Interviewer: A tryptophan, with its broad aromatic ring, sits in one helix of our target, a 4'-phosphopantetheinyl transferase domain-containing protein from Bacteroidota. The binder is an 82-residue minibinder.

The target sequence: MIGNDVIDILQTRRESNWQRSGFIAKLFNDEEQLLIEKSTDPESMLWILWSMKEAAYKVHNRKTKIREYIPKKLICKIESQNQNSINGKVTCLKNIYYTQTLFSKDSIHTIAVSVLDDLNKVIEVEKKSIVKDQYGIPYLDVSSQNRLQDISISHHGRFEKAVTISS

The starting binder: QTIRDLFDELEELQRRAERIAENGGNRESIREIVDEIEDFSEDARRRFRRSGGDDREARRLLDEIEDFRDDWRLRLRRHRDY

Folding the sequences together gives this model.
């Protein structure tokens, strides 16, 4: 299963005052807040962690079929970091989701999967041949193979990303 | 009077928003409540400008309204893709 979240940094600055008292504490636990505070770029770290929660939520929602707003139940951990990417985990109850985030000054894009090795099989696709189930969850209709394939779609500001796991 | 009226209106709108969240709110329900919050925020700013607008209590209330709006904008952004 796959989920993603894209963030337009300029757009999110227009939509939210992340430095407002209480904003971070509503969304992030103490360990996550410490990651934000210790970062050389706290604004970017905040939105990276948020995109991890959102991408993982989409994987979780595919499993549960129940729509919820549970940002504090989605617990982020950073496993490794380099110049423009972060690999991490998000736990929700008894489930673990594996994430990869690519980021720049303009955008953040996080992909989450339920199976770690699937991160190596992720591809970007055009948003075509989309069907939704009774829960509003999107799939690629692979009519040549008479099957539905998981797809995740995210749009924010200037950016749109659609991702799937290749066979 | 104006501050008290706006505070009561904010609390009622917060209660309605909480009911939408408790019911698992779909994208349309979230969009509708965000539109109401945006309209309320704009109306609150207009009413304070007409009343002179320099009261510390009024500024605190406007900050509360903006915080509420920002929280629900985040919720709407998360539902956009379904």
């Amino acid at each position: 299963m796959i989920g993603n979240d894209v963030i337009d940094i300029l757009q999110t600055r227009r939509e939210s005052n992340w430095q407002r008292s209480g904003f971070i504490a509503k969304l992030f636990n103490d360990e996550e807040q410490l990651l934000i505070e210790k970062s050389t770029d706290p604004e970017s770290m905040l939105w990276i962690l948020w995109s991890m929660k959102e991408a993982a939520y989409k994987v979780h929602n595919r499993k549960t079929k129940i729509r919820e707003y549970i940002p504090k139940k989605l617990i982020c951990k950073i496993e490794s970091q380099n110049q423009n990417s972060i690999n991490g985990k998000v736990t929700c109850l008894k489930n673990i989701y594996y994430t990869q985030t690519l980021f720049s000054k303009d955008s953040i894009h996080t992909i989450a999967v339920s199976v770690l090795d699937d991160l190596n099989k992720v591809i970007e696709v055009e948003k075509k041949s989309i069907v939704k189930d009774q829960y509003g969850i999107p799939y690629l209709d692979v009519s040549s193979q008479n099957r539905l394939q998981d797809i995740s779609i995210s749009h924010h500001g200037r950016f749109e990303k659609a991702v799937t796991i290749s066979s | 009077q104006t501050i008290r009226d706006l505070f009561d209106e904010l609390e009622e709108l917060q209660r309605r928003a909480e009911r939408i969240a408790e019911n698992g709110g779909n994208r349309e329900s979230i969009r509708e409540i965000v539109d109401e919050i945006e309209d309320f925020s704009e109306d609150a700013r207009r009413r304070f400008r007409r009343s002179g607008g320099d009261d510390r209590e009024a500024r605190r209330l406007l900050d509360e309204i903006e915080d509420f709006r920002d929280d629900w904008r985040l919720r709407l952004r998360r539902h956009r893709d379904y």

Designer: All the structures and binding effects we discuss are computed predictions, and none is a bench measurement. Each round makes replacements in the running best, which at first is the starting binder.

Interviewer: In the model, does D67P/R75K/R78I, in the binder's third helix, tighten or loosen the complex?

Designer: The starting binder has no reliable placement on the target, so its residues have no contacts to assign. The modelled complex loosens, and the variant is also unplaced. Proline may disrupt the helix, though its effect is not isolated.

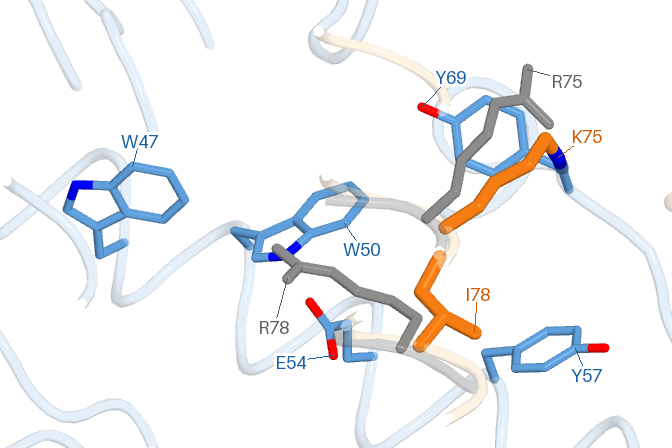
Binder R78I and R75K with target W47, W50, E54, Y57 and Y69; old side chains are gray, new ones orange and target residues blue. The close-ups each come from a single predicted structure, whose polar contacts are dashed; the discussion ignores those that don't recur across predictions.

Interviewer: Is L74Y, in the same helix, likely to hurt the interaction?

Designer: The leucine has no established partner. Yes, the replacement is predicted to hurt. Tyrosine is bulkier and more polar, which may suit this position poorly, but no dependable geometry confirms that.

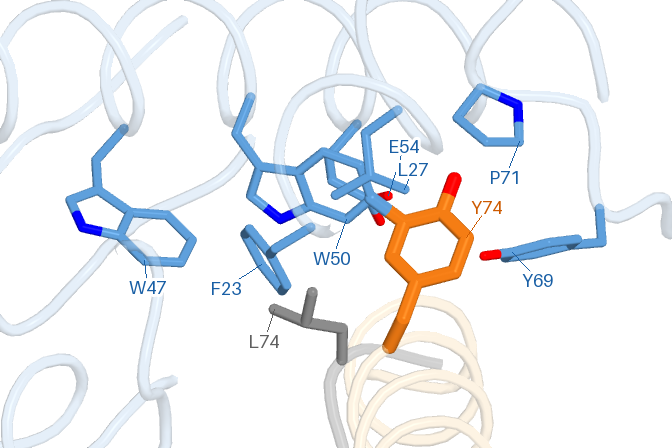
Binder L74Y with target F23, L27, W50, E54 and Y69.

Interviewer: Describe how G24Y/R75V/R77L binds compared with the running best.

Designer: It replaces a loop glycine and two third-helix arginines, all with unknown contacts. It is predicted to bind more weakly, again without a settled position. Losing loop flexibility or positive charge could matter.

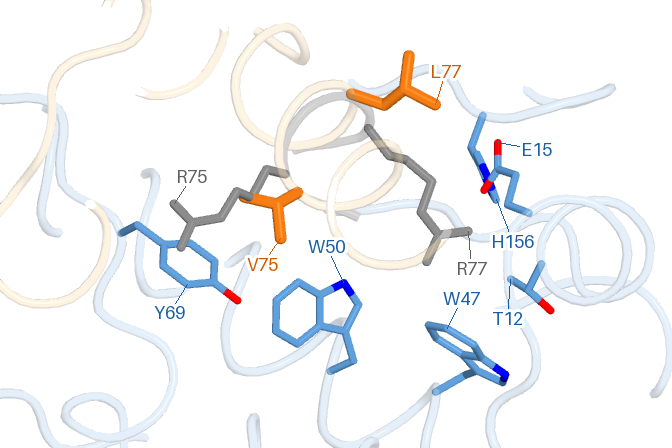
Binder R77L and R75V with target E15, W47, W50, Y69 and H156.

Interviewer: After D81S, does the binder attach better than before?

Designer: This aspartate, at the end of the third helix, has no assignable partner. No, predicted attachment is about as before, so the starting design stays. Its charge seems to matter little while the binder lacks a defined docking position.

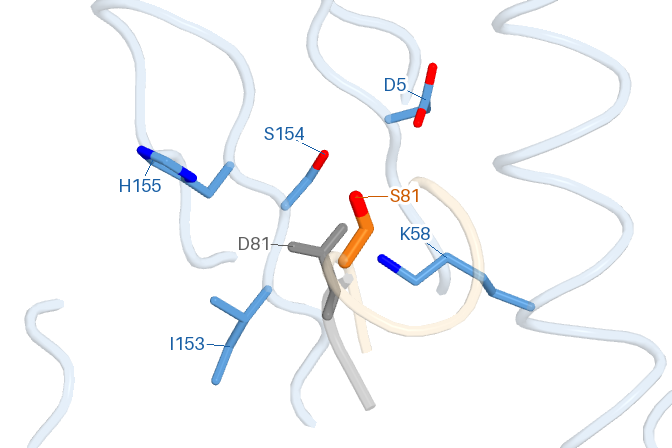
Binder D81S with target D5, K58, I153, S154 and H155.

Interviewer: Does D70Q/R73P/R78I tighten or loosen the complex?

Designer: All three sit in the third helix, with contacts unresolved. The computed complex loosens and remains poorly defined. Proline cannot donate a backbone hydrogen bond, so a damaged helix is one plausible cause.

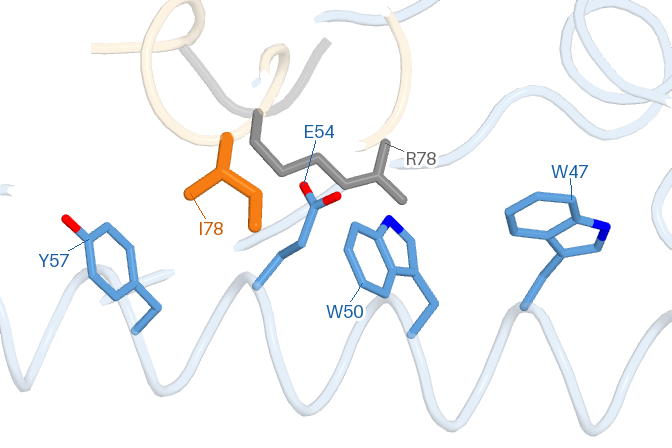
Binder R78I with target W47, W50, E54 and Y57.

Interviewer: Is E66D/L74N/R80S likely to hurt the interaction?

Designer: These third-helix residues have no known partners either. Yes, the prediction is that it hurts. No trustworthy interface emerges, but each new residue generally favors helices less than the one it replaces, which may contribute.

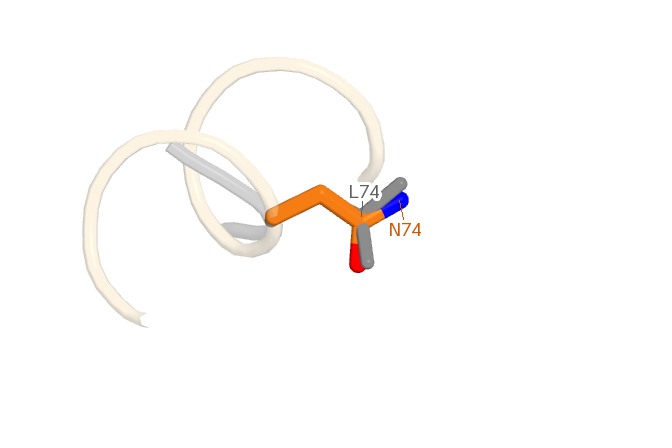
Binder L74N, with the old binder overlaid on the new pose and no target residue near enough to draw.

Interviewer: How does D70K/R77A/D81E bind compared with the running best?

Designer: It reverses one charge, removes another and lengthens an acidic side chain, all at third-helix positions with undetermined contacts. Predicted binding is weaker. With placement still uncertain, contacts cannot explain why.

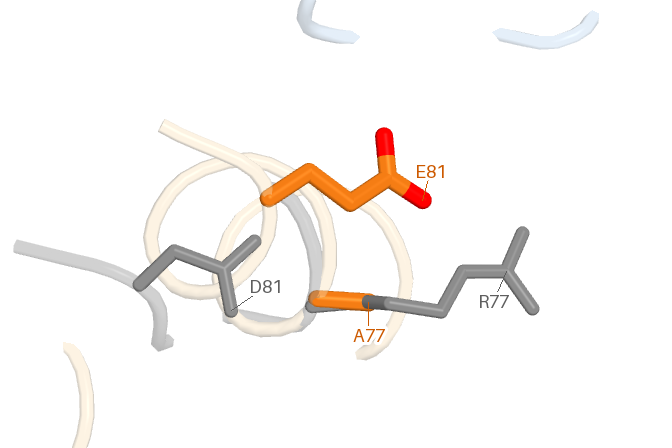
Binder D81E and R77A, with the old binder overlaid on the new pose and no target residue within drawing range.

Interviewer: After D67N/R75Q/R78I, does the binder attach better?

Designer: Three charged third-helix residues, their partners unknown, become neutral. No, it attaches less well in the model and finds no clear position. R78I recurs in losing combinations, which suggests the arginine is useful without proving it.

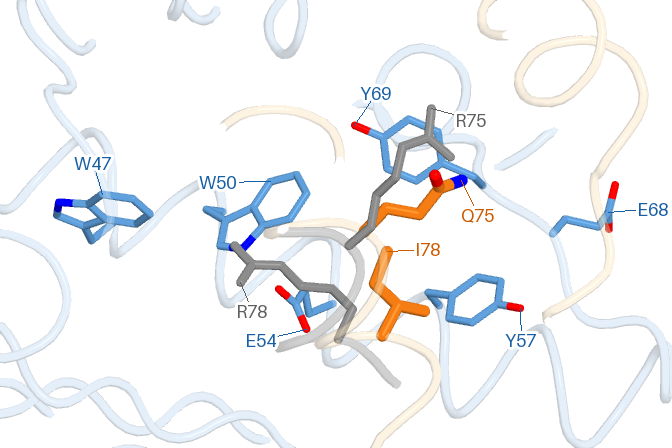
Binder R78I and R75Q with target W50, E54, Y57, E68 and Y69.

Interviewer: Does R77L alone tighten or loosen the complex?

Designer: This third-helix arginine has no defined contact in the starting design. The predicted complex loosens. Placement stays unreliable, but the single replacement suggests that arginine's reach or charge suits this position better than leucine's hydrophobic branch.

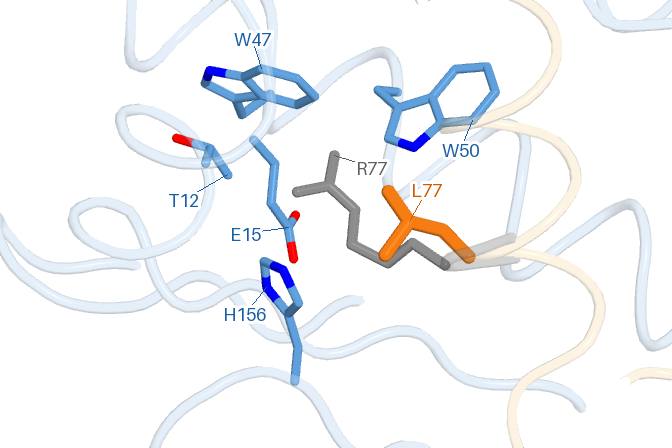
Binder R77L with target T12, E15, W47, W50 and H156.

Interviewer: Is D71W likely to hurt the interaction?

Designer: What this third-helix aspartate touches is unresolved. Yes, the replacement is expected to hurt. A large aromatic ring may be hard to accommodate in place of a small acid, although the docking is too uncertain to show that.

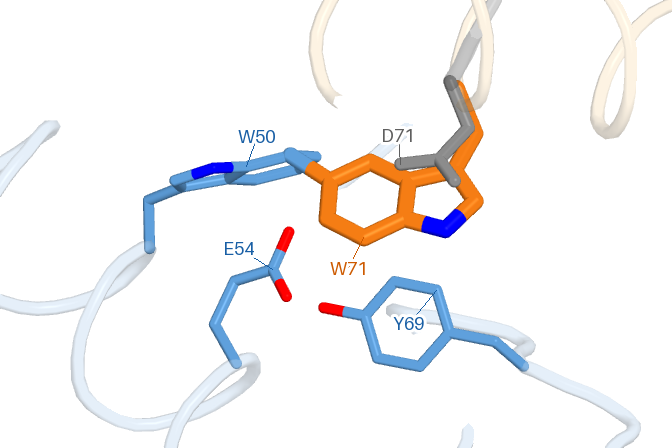
Binder D71W with target W50, E54 and Y69, the old binder overlaid on the new pose.

Interviewer: Describe how D63Q/D81Y/Y82Q binds compared with the running best.

Designer: It changes two third-helix aspartates and the terminal tyrosine, none with established contacts. Computed binding is weaker, with no reliable interface to explain it. The starting design remains the running best.

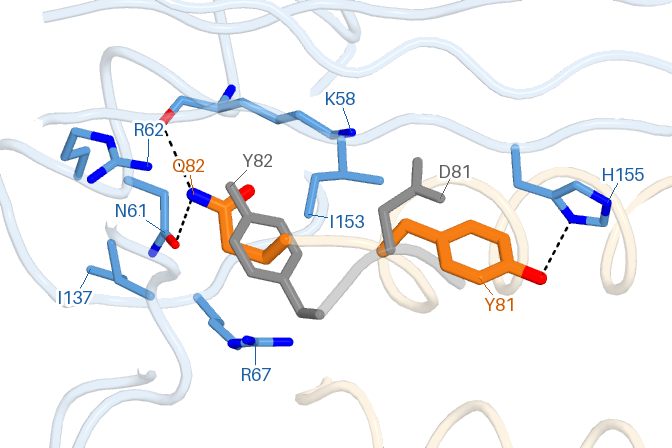
Binder Y82Q and D81Y with target K58, N61, R67, I153 and H155.

Interviewer: After H79L, does the binder attach better than before?

Designer: The histidine sits late in the third helix, without an assignable partner. Yes, it is predicted to attach better, and H79L is carried forward.

The binder now takes a defined position, with its L79 grazing target R67. Leucine favors helices and can lie against the hydrocarbon stem of an arginine. Either might help, but so light a contact hardly explains the gain alone.

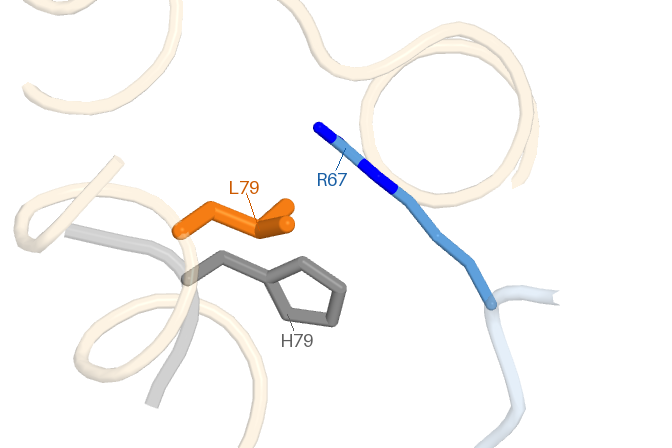
Binder H79L with target R67.

Interviewer: On that background, does D63N/D71E/Y82Q tighten or loosen the complex?

Designer: In the binder's third helix, D63 brushes target R20, and D71 makes faint contact with target K26 and Y69. The terminal Y82 hydrogen-bonds to target N61, rests against target R67 and uses its backbone to bond with target K132. The modelled complex tightens greatly, and all three replacements join the running best.

Binder N63 now lies against target R20 and hydrogen-bonds to the backbone of S21. Binder E71 rests on target Y69, while Q82 keeps the bond to target K132 and meets G136. Elsewhere, binder D67 gains packing and a salt bridge with target K26, and the backbone of binder G25 bonds to target R67. Binder R27 no longer sits near the like-charged target K127, though binder D70 and R73 lose their packing against target F23 and E15, respectively.

Asparagine can donate a hydrogen bond where aspartate cannot, glutamate reaches farther, and a slimmer terminus may free target R67 for another partner. These are inferences, and no single replacement earns the credit. Y82Q also appears in an earlier losing combination.

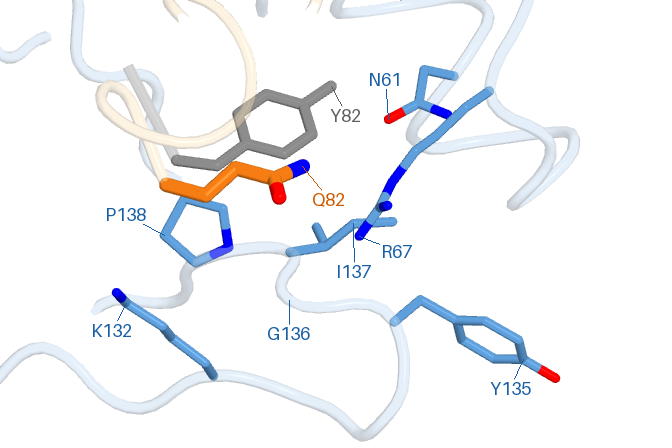
Binder Y82Q with target N61, R67, K132 and G136.

Interviewer: Is R56E/L74A/R78H, all in the third helix, likely to hurt the interaction?

Designer: Binder R56 has no consistent target contact, while L74 nestles against target W50, E54 and Y69. Binder R78 forms a salt bridge with target E54, leans on Y57 and hydrogen-bonds to the backbone of E68. Yes, it is predicted to hurt badly, and the running best stays.

Binder A74 touches target L27 and W50 but gives up E54 and Y69. Binder H78 keeps the target Y57 and E68 contacts and adds Y69 and I70, yet a hydrogen bond and packing replace the E54 salt bridge. The hydrogen bonds from binder G25 and N63 disappear, despite new contacts with target R20 and S16. Alanine probably fills the aromatic patch poorly, and mostly neutral histidine probably pairs less well with glutamate.

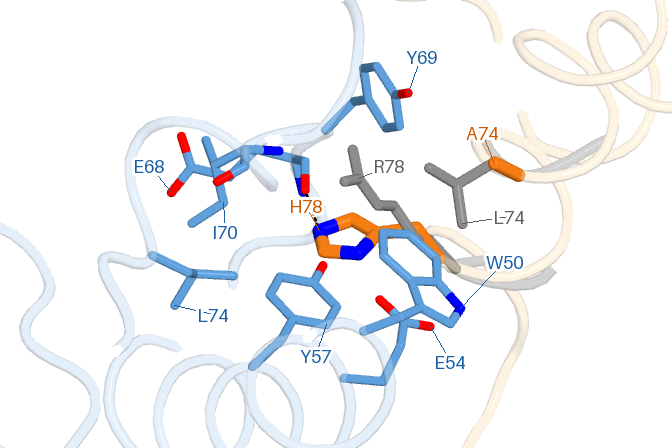
Binder R78H and L74A with target W50, E54, Y57, E68, Y69 and I70, the old binder overlaid on the new pose.

Interviewer: Describe how I37A/R56E/R78H binds compared with the running best.

Designer: Neither I37, in the binder's second helix, nor R56 steadily touches the target, while R78 engages target E54, Y57 and E68. The variant is predicted to bind more weakly and is dropped.

Binder H78 again hydrogen-bonds to target E54 without a salt bridge. The bonds from binder G25 and N63 vanish again, and binder D67 packs against target R20 and G22 instead of K26. The milder loss with L74 retained suggests that the leucine matters, although I37A blurs the comparison and R78H is not isolated.

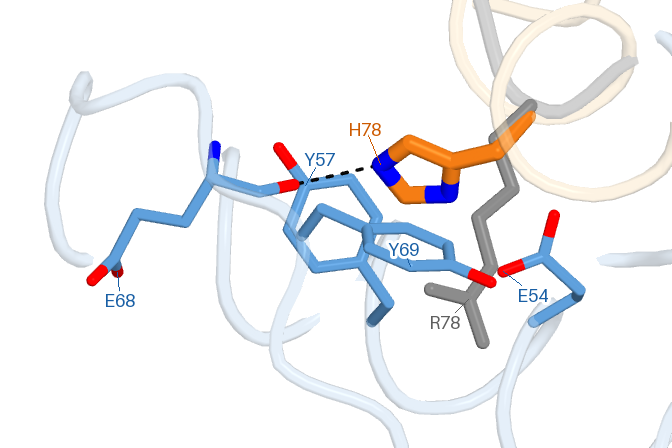
Binder R78H with target E54, Y57, E68 and Y69, the old binder overlaid on the new pose.

Interviewer: After I30K/R73N/D81F, does the binder attach better?

Designer: Binder I30, in the second helix, skims target R67, and third-helix R73 hydrogen-bonds to the backbone of target E15. Binder D81 forms a salt bridge with target K58, lies against I153 and S154, and bonds to the backbone and side chain of H155, despite the target's like-charged D5 nearby. No, predicted attachment is far worse, so the variant is dropped.

The binder shifts. Its K30 has no lasting contact, N73 keeps the bond to target E15, and F81 only grazes target K132 and P138. Binder L74 exchanges target Y69 for F23, and binder R27 again approaches target K127. Losing the polar network around D81 is the likeliest cause, though burying K30 could also disturb the fold. The earlier tolerance of D81S suggests that this network counts only once the binder is seated, or that bulk is the larger problem.

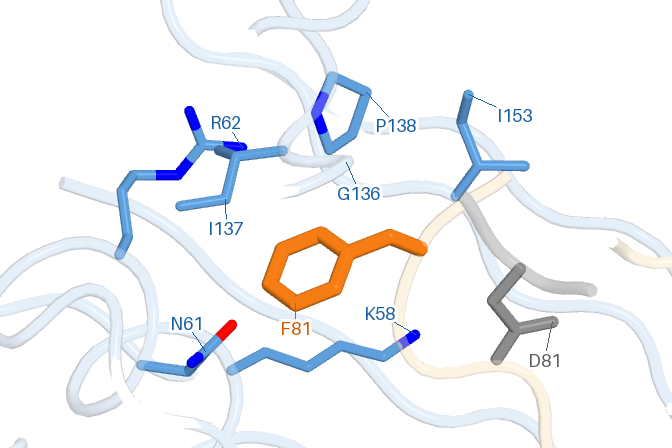
Binder D81F with target K58, N61, G136, P138 and I153.

Interviewer: Which design is best overall?

Designer: The one carrying D63N/D71E/H79L/Y82Q, predicted to bind far better than the start, with a well-defined interface.

Its sequence: QTIRDLFDELEELQRRAERIAENGGNRESIREIVDEIEDFSEDARRRFRRSGGDDREARRLLNEIEDFRDEWRLRLRRLRDQ

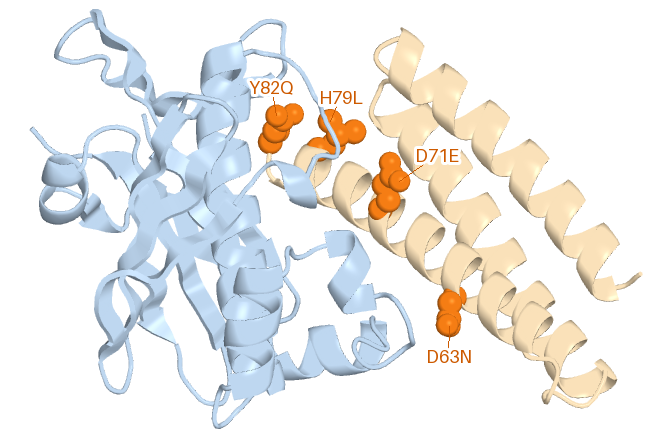
The whole final complex, with the target pale blue, the binder pale orange and side chains that differ from the start as orange spheres.

Interviewer: What does this target want from a binder?

Designer: The predictions favor an intact third helix with a hydrophobic center and polar partners on either side. Binder L74 fits against target W50 and Y69, and binder R78 pairs with target E54. Acids at binder 67 and 70 meet target R20, with 67 also reaching K26, while an aspartate at 81 engages target K58 and H155. Binder arginines at 69 and 73 bond to the backbone of target E15, and the one at 77 rests on target H156.

They also favor leucine at binder 79, beside target R67, and N63, E71 and Q82 as a group, with the backbone of loop residue G25 lending support. They disfavor L74Y, R77L and D71W individually. On the less certain evidence of combined replacements, they argue against prolines in this helix, shrinking L74, removing the charge of R78 and placing an aromatic ring at 81.